# Design review: a minibinder for the manganese transport regulator

The target is the manganese transport regulator from Bacillaceae.

Target sequence: MVTAVAKQYLKNMYIIVNPTNQVIPSQLANTLSVNPSNVSKMTRKLAKHGWIEYEHYGKMYLTKKGKQLGQTLVKNHEVLEQFLKMIGVEDAYIVKELYEIEFHISPYLIKQIEILNQYFSQDELRLQSFYQFRNNTIPPLL

Starting binder sequence: MRRLTPEELEREERHIRILEKFAEAFEEAVRRAGNPSEADRRLLAILKRAVQELKRAYEAAKRRQ

Predicted starting complex, target first:
């Protein structure tokens, strides 16, 4: 089982490695706002379980399964963010809710949300009219 | 305050109905999981509140015709 902290690392490694396919530990430490010893400890665990591999003295890259999970986590974040915004959650509260949700939500439910998002976004008039109705008639949800 | 045309009112009713049916299906999926995550329950609660607020806004807009 992959922990939420490990998922946070993999998601951010995926964001960093495009397009170079390599991660420098100092970039990861800065991105996550953690000290280098925490990065070293977590990346050793990720390597042990096959999510990353080391290259030449401290450089590292995501394995195929590490890339796949990182990509899924980035997509999940985007799907949830779009959904919460669409139903009227304020940006500040979206950040809070994503922190609680994005690494734990079931795959089935995230897929259903994605489908709903696509329904509203595939027709420009549908999405615009819904936002206009929502924003002109209801105060922000939170 | 803002009046909707009959066409706008019908369109927004359809959107709310779709969200309401989605919320019902989402709730059933959470219930059937047997051991739903706290994240699943939390998102369901947010969704149900959103649907409730939209329905109230729709009824208010409808009374203004």
């Amino acid at each position: 089982m992959v922990t939420a902290v490990a998922k946070q690392y993999l998601k951010n490694m995926y964001i960093i490695v495009n397009p170079t396919n390599q991660v420098i530990p100092s970039q990861l430490a800065n991105t996550l706002s953690v000290n280098p010893s925490n990065v070293s400890k977590m990346t050793r665990k990720l390597a042990k379980h096959g999510w990353i591999e080391y290259e030449h003295y401290g450089k590292m890259y995501l394995t195929k399964k590490g890339k796949q999970l990182g990509q899924t986590l980035v997509k999940n974040h985007e799907v949830l963010e779009q959904f919460l915004k669409m139903i009227g959650v304020e940006d500040a509260y979206i950040v809070k809710e994503l922190y609680e949700i994005e690494f734990h939500i079931s795959p089935y439910l995230i897929k259903q949300i994605e489908i709903l998002n696509q329904y509203f976004s595939q027709d420009e008039l549908r999405l615009q009219s819904f936002y206009q109705f929502r924003n002109n008639t209801i105060p922000p949800l939170l | 305050m803002r009046r909707l045309t009959p066409e706008e009112l019908e369109r927004e009713e359809r959107h709310i109905r779709i969200l309401e049916k989605f919320a019902e299906a989402f709730e059933e999926a959470v219930r059937r999981a047997g051991n739903p995550s706290e994240a699943d329950r939390r998102l369901l609660a947010i969704l149900k509140r959103a649907v409730q607020e939209l329905k109230r806004a729709y009824e208010a807009a409808k009374r203004r015709q």

Every structure and binding outcome described here is a computational prediction, not a measurement.

## The binder's helices and the target's aromatic residues

The first variant is H15F/A60I. H15, on the binder's first helix, rests against target F120, R126 and F130, while A60, on the second helix, makes no lasting contact. For predicted binding, the pair is very harmful. F15 keeps the same neighbors and I60 finds none, but binder L19 loses target L116. The larger, nonpolar ring may disturb nearby packing. The starting design remains the parent, the design on which the next variant is built.

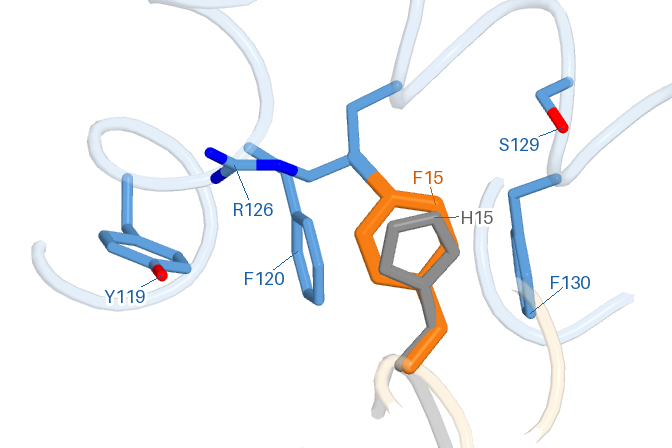
H15F beside target F120, R126 and F130, with the old side chain gray, the new one orange and target residues blue. These views use one predicted model apiece and draw its polar contacts as dashes; the text counts only contacts that most of the models share.

In L19F/E53F, the first-helix leucine sits among target L116, F120 and F130, and the second-helix glutamate only grazes target I138 and L141. The variant gives a loss in predicted affinity. F19 adds target I87 and F53 meets target L141, but binder R11 and E12 loosen their hold on target S129, and binder H15 leaves target R126. The extra bulk may gain local contacts by displacing the first helix.

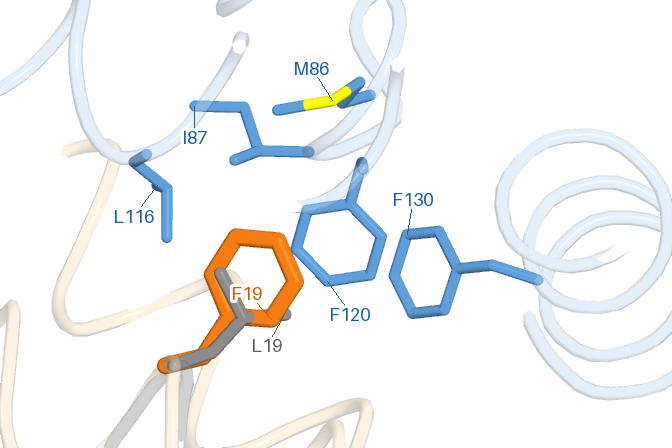
L19F among target I87, L116, F120 and F130.

## The connecting loop and the start of the second helix

P36A/A60I changes one residue in the loop between the binder's helices and one late in the second helix, neither in steady contact with the target. The effect on predicted binding is favorable, and this becomes the parent. Neither new residue engages the target, and binder A50 loses target L141, so contacts do not explain the gain. Replacing proline may let the loop relax. The presence of A60I here also makes H15F the likelier cause of the first variant's loss.

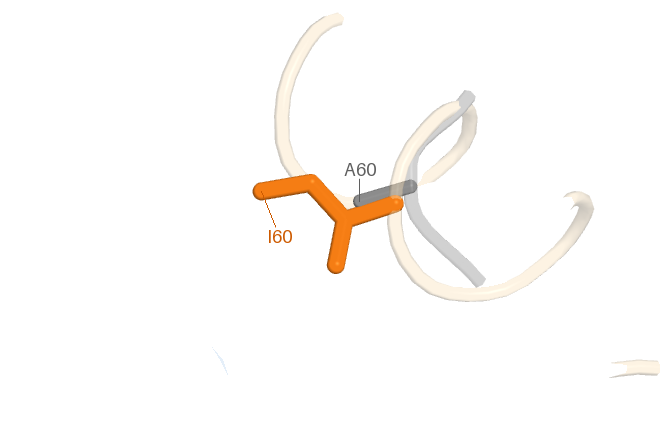
A60I, with no target residue near enough to draw.

E12K/A39L alters binder E12, which hydrogen-bonds to target S129 and touches F133, and binder A39, which lies against target I101 and H104 early in the second helix. With both in place, the binder is predicted to fall far below the parent. No reliable bound arrangement emerges, so new contacts cannot be read. Either the charge reversal or crowding by leucine could be responsible.

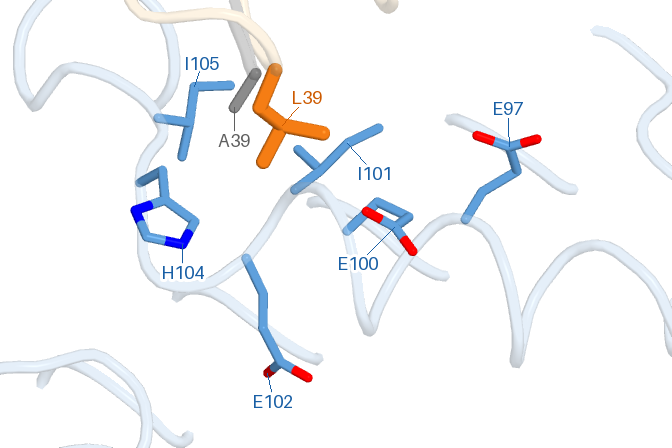
A39L laid onto the parent's pose, near target E100, I101 and H104.

## The body of the second helix

L47S/A57M replaces a leucine that touches target F83 and an alanine that fits against target F133, T137 and I138. The changes are harmful to modelled binding. S47 only brushes target F83 and I87, and M57 keeps target F133 but trades T137 and I138 for R134. Serine probably leaves a hydrophobic surface poorly covered, though methionine may also fit less well than alanine.

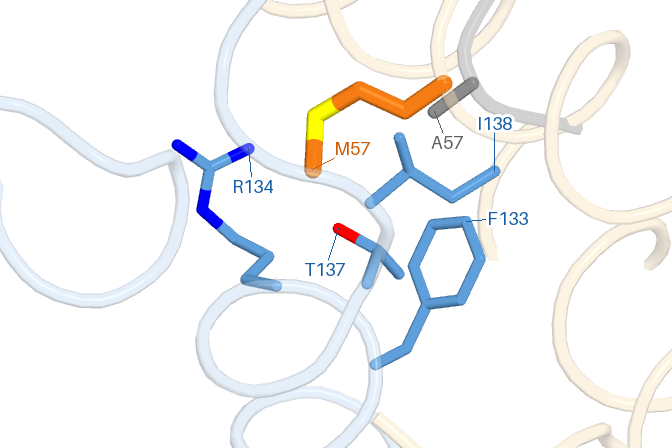
A57M beside target F133, R134, T137 and I138.

Next is L54V/A61Y. Binder L54 lies against target F130, F133 and R134, while binder A61 scarcely reaches F133. The result is a large loss in predicted affinity. V54 no longer reaches target R134, and Y61 finds no stable partner. Target F133 loses binder I16 and A57 while picking up Y58. Valine, shorter than leucine and less suited to a helix, may unsettle this cluster, though its effect is not isolated.

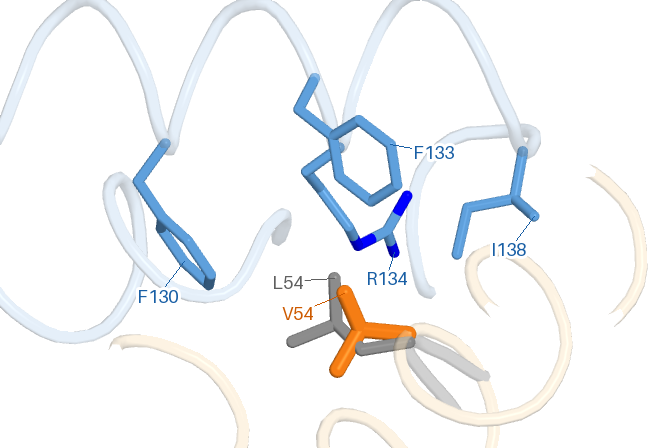
L54V beside target F130, F133, R134 and I138.

E12Q/R49D changes the glutamate that meets target S129 and F133, and a second-helix arginine that leans on target L141. The computed effect on binding is detrimental. Q12 retains both contacts, including the hydrogen bond, and adds target F130, whereas D49 loses touch with the target. This suggests that aspartate is too short to replace arginine's long aliphatic stem, although both changes also alter charge.

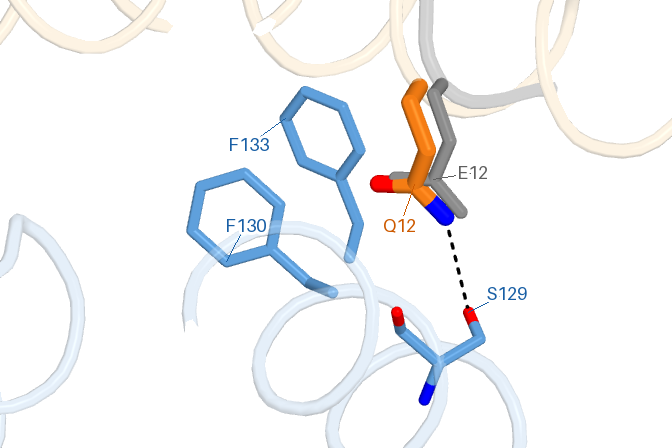
E12Q beside target S129, F130 and F133.

## The hydrophobic center

H15F/F26M combines two first-helix changes. The histidine contacts target F120, R126 and F130, and the phenylalanine contacts target L109 and I113. This binder is expected to underperform the parent by a wide margin. M26 keeps target L109 and exchanges I113 for Y108 and Q112. F15 keeps its neighbors, but binder L19 again loses target L116. The same loss in both H15F variants points to that change as the disturbance.

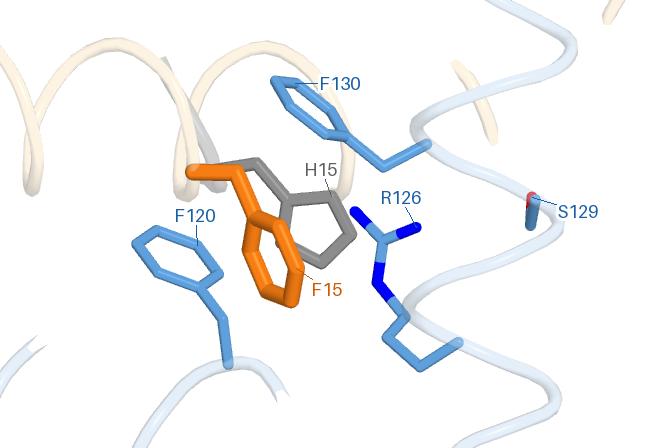
H15F among target F120, R126, S129 and F130.

F26M/L43K pairs the same change beside target L109 and I113 with one at binder L43, which covers target F83 and I101. The combination is very harmful to predicted binding, and the binder cannot be placed with confidence. A likely cause is lysine's charge, which is costly to bury among hydrophobic side chains.

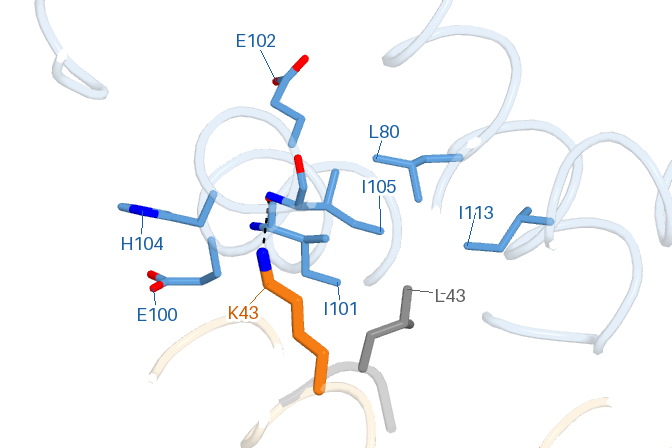
L43K near target L80, I101, I105 and I113.

L19Y/A50K alters the leucine nestled against target L116, F120 and F130, and a second-helix alanine facing target I87. Predicted affinity drops sharply, again without a dependable model of the complex. Both changes put larger, more polar groups against nonpolar surface, so either could prevent close approach.

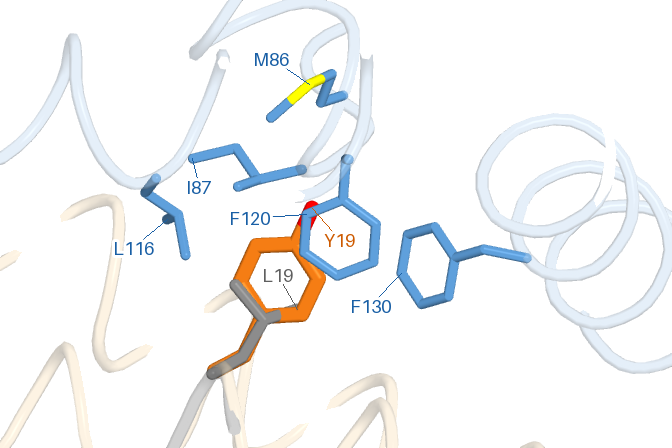
L19Y near target I87, L116, F120 and F130.

## The loop and the polar rim

A33N/S37T lies within the binder's connecting loop. A33 has no steady partner, and S37 hydrogen-bonds to the backbone of target H104. The modelled effect on binding is favorable, and both changes join the parent. T37 keeps that bond, N33 lightly touches target S106, and binder D40 gains a hydrogen bond to S106. The pair may settle the loop in a shape that positions D40 better, but neither change can take sole credit.

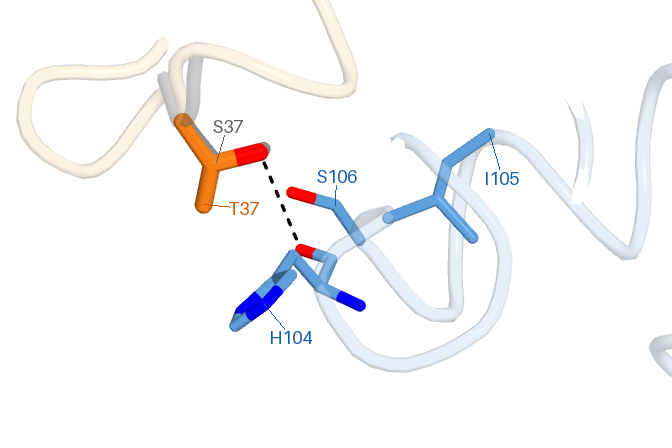
S37T beside target H104, I105 and S106.

I46Y/A50K changes successive turns of the second helix, where the isoleucine touches target E97 and the alanine touches target I87. With these in place, the binder is predicted to trail the parent badly. Y46 reaches target Y93 and hydrogen-bonds to E97, while K50 bonds to the backbone of target G88. However, binder D40 loses its new bond to target S106, and binder R42 leaves target E100. The larger side chains may lever the helix away from its earlier contacts. Both variants containing A50K fare poorly, which suggests little room for lysine there.

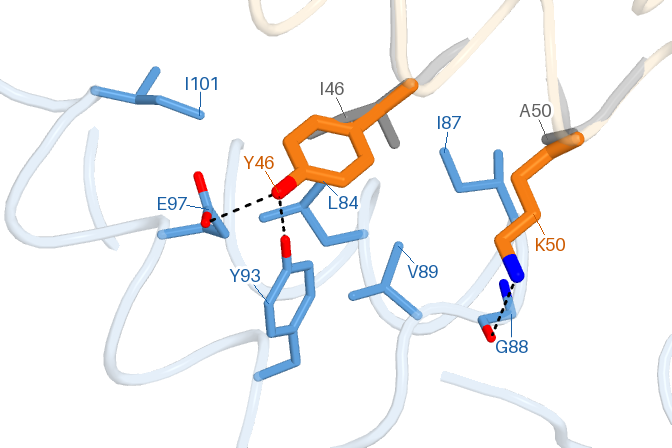
I46Y and A50K near target I87, G88, Y93 and E97.

## The ends of the interface

E12M/N35H replaces the glutamate at target S129 and F133, along with a loop asparagine that has no regular target contact. For computed binding, this is very harmful. M12 lies against target S129, F130 and F133 without the hydrogen bond, and binder M1 also reaches F133. Meanwhile, binder R11 loses its bond to target S129, and binder I16 loses target F133. Methionine may rearrange its neighbors, or histidine may alter the loop.

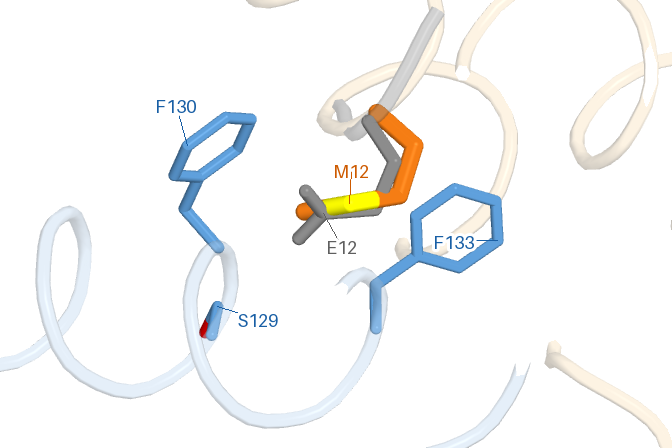
E12M beside target S129, F130 and F133.

E12S/A29L changes that same glutamate and, at the other end of the first helix, an alanine touching target Y108. Predicted affinity is about level with the parent, which is retained. S12 makes no steady contact, while L29 spans target Y108, L109 and Q112, and binder V30 gains L109. Either the E12 contacts are dispensable, or added packing at one end offsets their loss at the other.

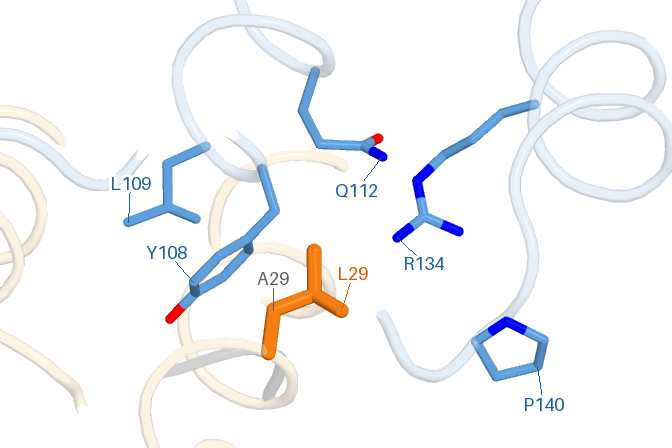
A29L near target Y108, L109 and Q112, with the parent binder laid onto the new pose.

R2F/F26M alters an arginine in the binder's N-terminal tail, which has no steady partner, and the phenylalanine against target L109 and I113. The effect on predicted binding is favorable, making this the parent. F2 lies against target F133 and N136, and M26 against target Y108, L109 and Q112. Binder L43 gains target L109 and I113, and binder I60 gains target T137, although binder M1 and F22 lose target N136 and F83, respectively. The new ring may anchor the tail, while flexible methionine may let L43 settle closer. Their shares are unresolved, but the earlier losses with F26M now look more attributable to H15F and L43K.

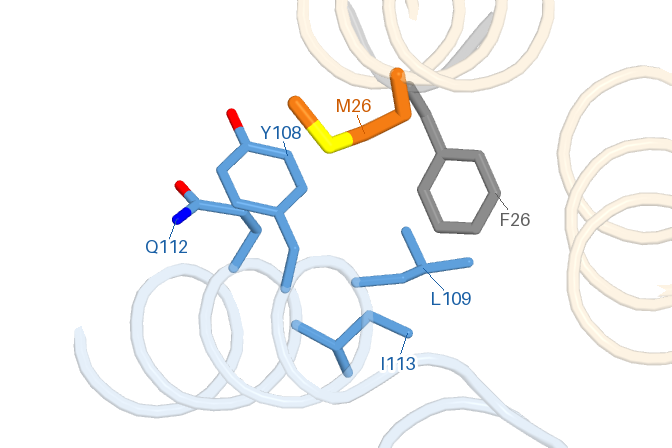
F26M beside target Y108, L109, Q112 and I113.

R11D/A29L changes two first-helix residues that, in this parent, only skim target S129 and Y108, respectively. The resulting binder is predicted to underperform the parent greatly. D11 has no steady contact. L29 meets target Y108, but binder M26 loses it, and binder L43 loses target L109. Leucine was tolerated alongside F26 and may compete with M26, though the charge reversal at position 11 could equally be the cause.

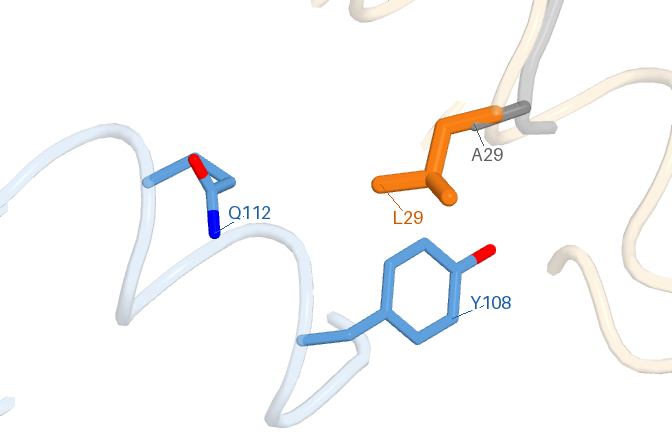
A29L beside target Y108 and Q112.

L54N/A57M replaces the leucine against target F130 and R134 and the alanine against target F133, T137 and I138. The pair is very harmful to predicted binding. N54 makes only glancing contacts, and both M57 and binder F2 lose target F133. Binder L19 and R49 also lose target L116 and L141, respectively. As with valine, the likely problem is incomplete filling of leucine's hydrophobic site, possibly compounded by bulk at position 57.

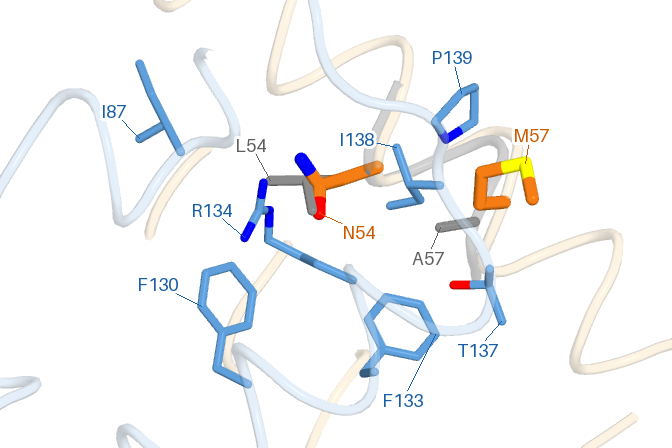
L54N and A57M near target F130, F133, R134, T137 and I138.

## The whole interface

The best design carries R2F/F26M/A33N/P36A/S37T/A60I. It is predicted to bind far better than the starting design, and its interface is modelled with confidence.

Final binder sequence: MFRLTPEELEREERHIRILEKFAEAMEEAVRRNGNATEADRRLLAILKRAVQELKRAYEIAKRRQ

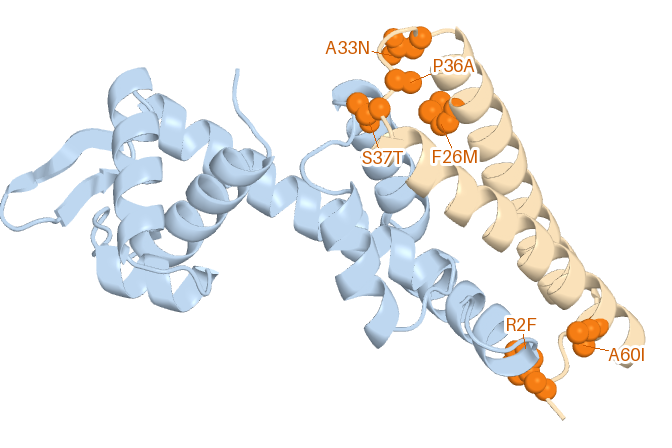
The final complex, with the target pale blue, the binder pale orange and side chains that differ from the start as orange spheres.

The predictions favor a closely fitted hydrophobic face across both binder helices. Binder L19 covers target L116, F120 and F130, binder L43 and L47 share target F83, and binder L54 meets target F130 and R134. Leucine appears well suited to all of these sites. Histidine is favored over phenylalanine at binder position 15, and alanine over the larger residues tried at 39, 50 and 57. Because changes came in pairs, each of these preferences is an inference.

Around that center, the favored design hydrogen-bonds to target H104 and S106 through binder T37 and D40, and to target S129 through binder E12. It also keeps a salt bridge from binder R42 to target E97. Nonpolar contacts extend toward both ends, with binder F2 against target F133 and flexible binder M26 against target Y108 and L109.

The predictions argue against lysine at binder positions 43 and 50, aromatic rings at 19, smaller or polar residues at 47 and 54, and aspartate in place of arginine at 11 and 49. They favor checking the whole interface after any change, since a larger side chain often gains contacts of its own while its neighbors lose theirs.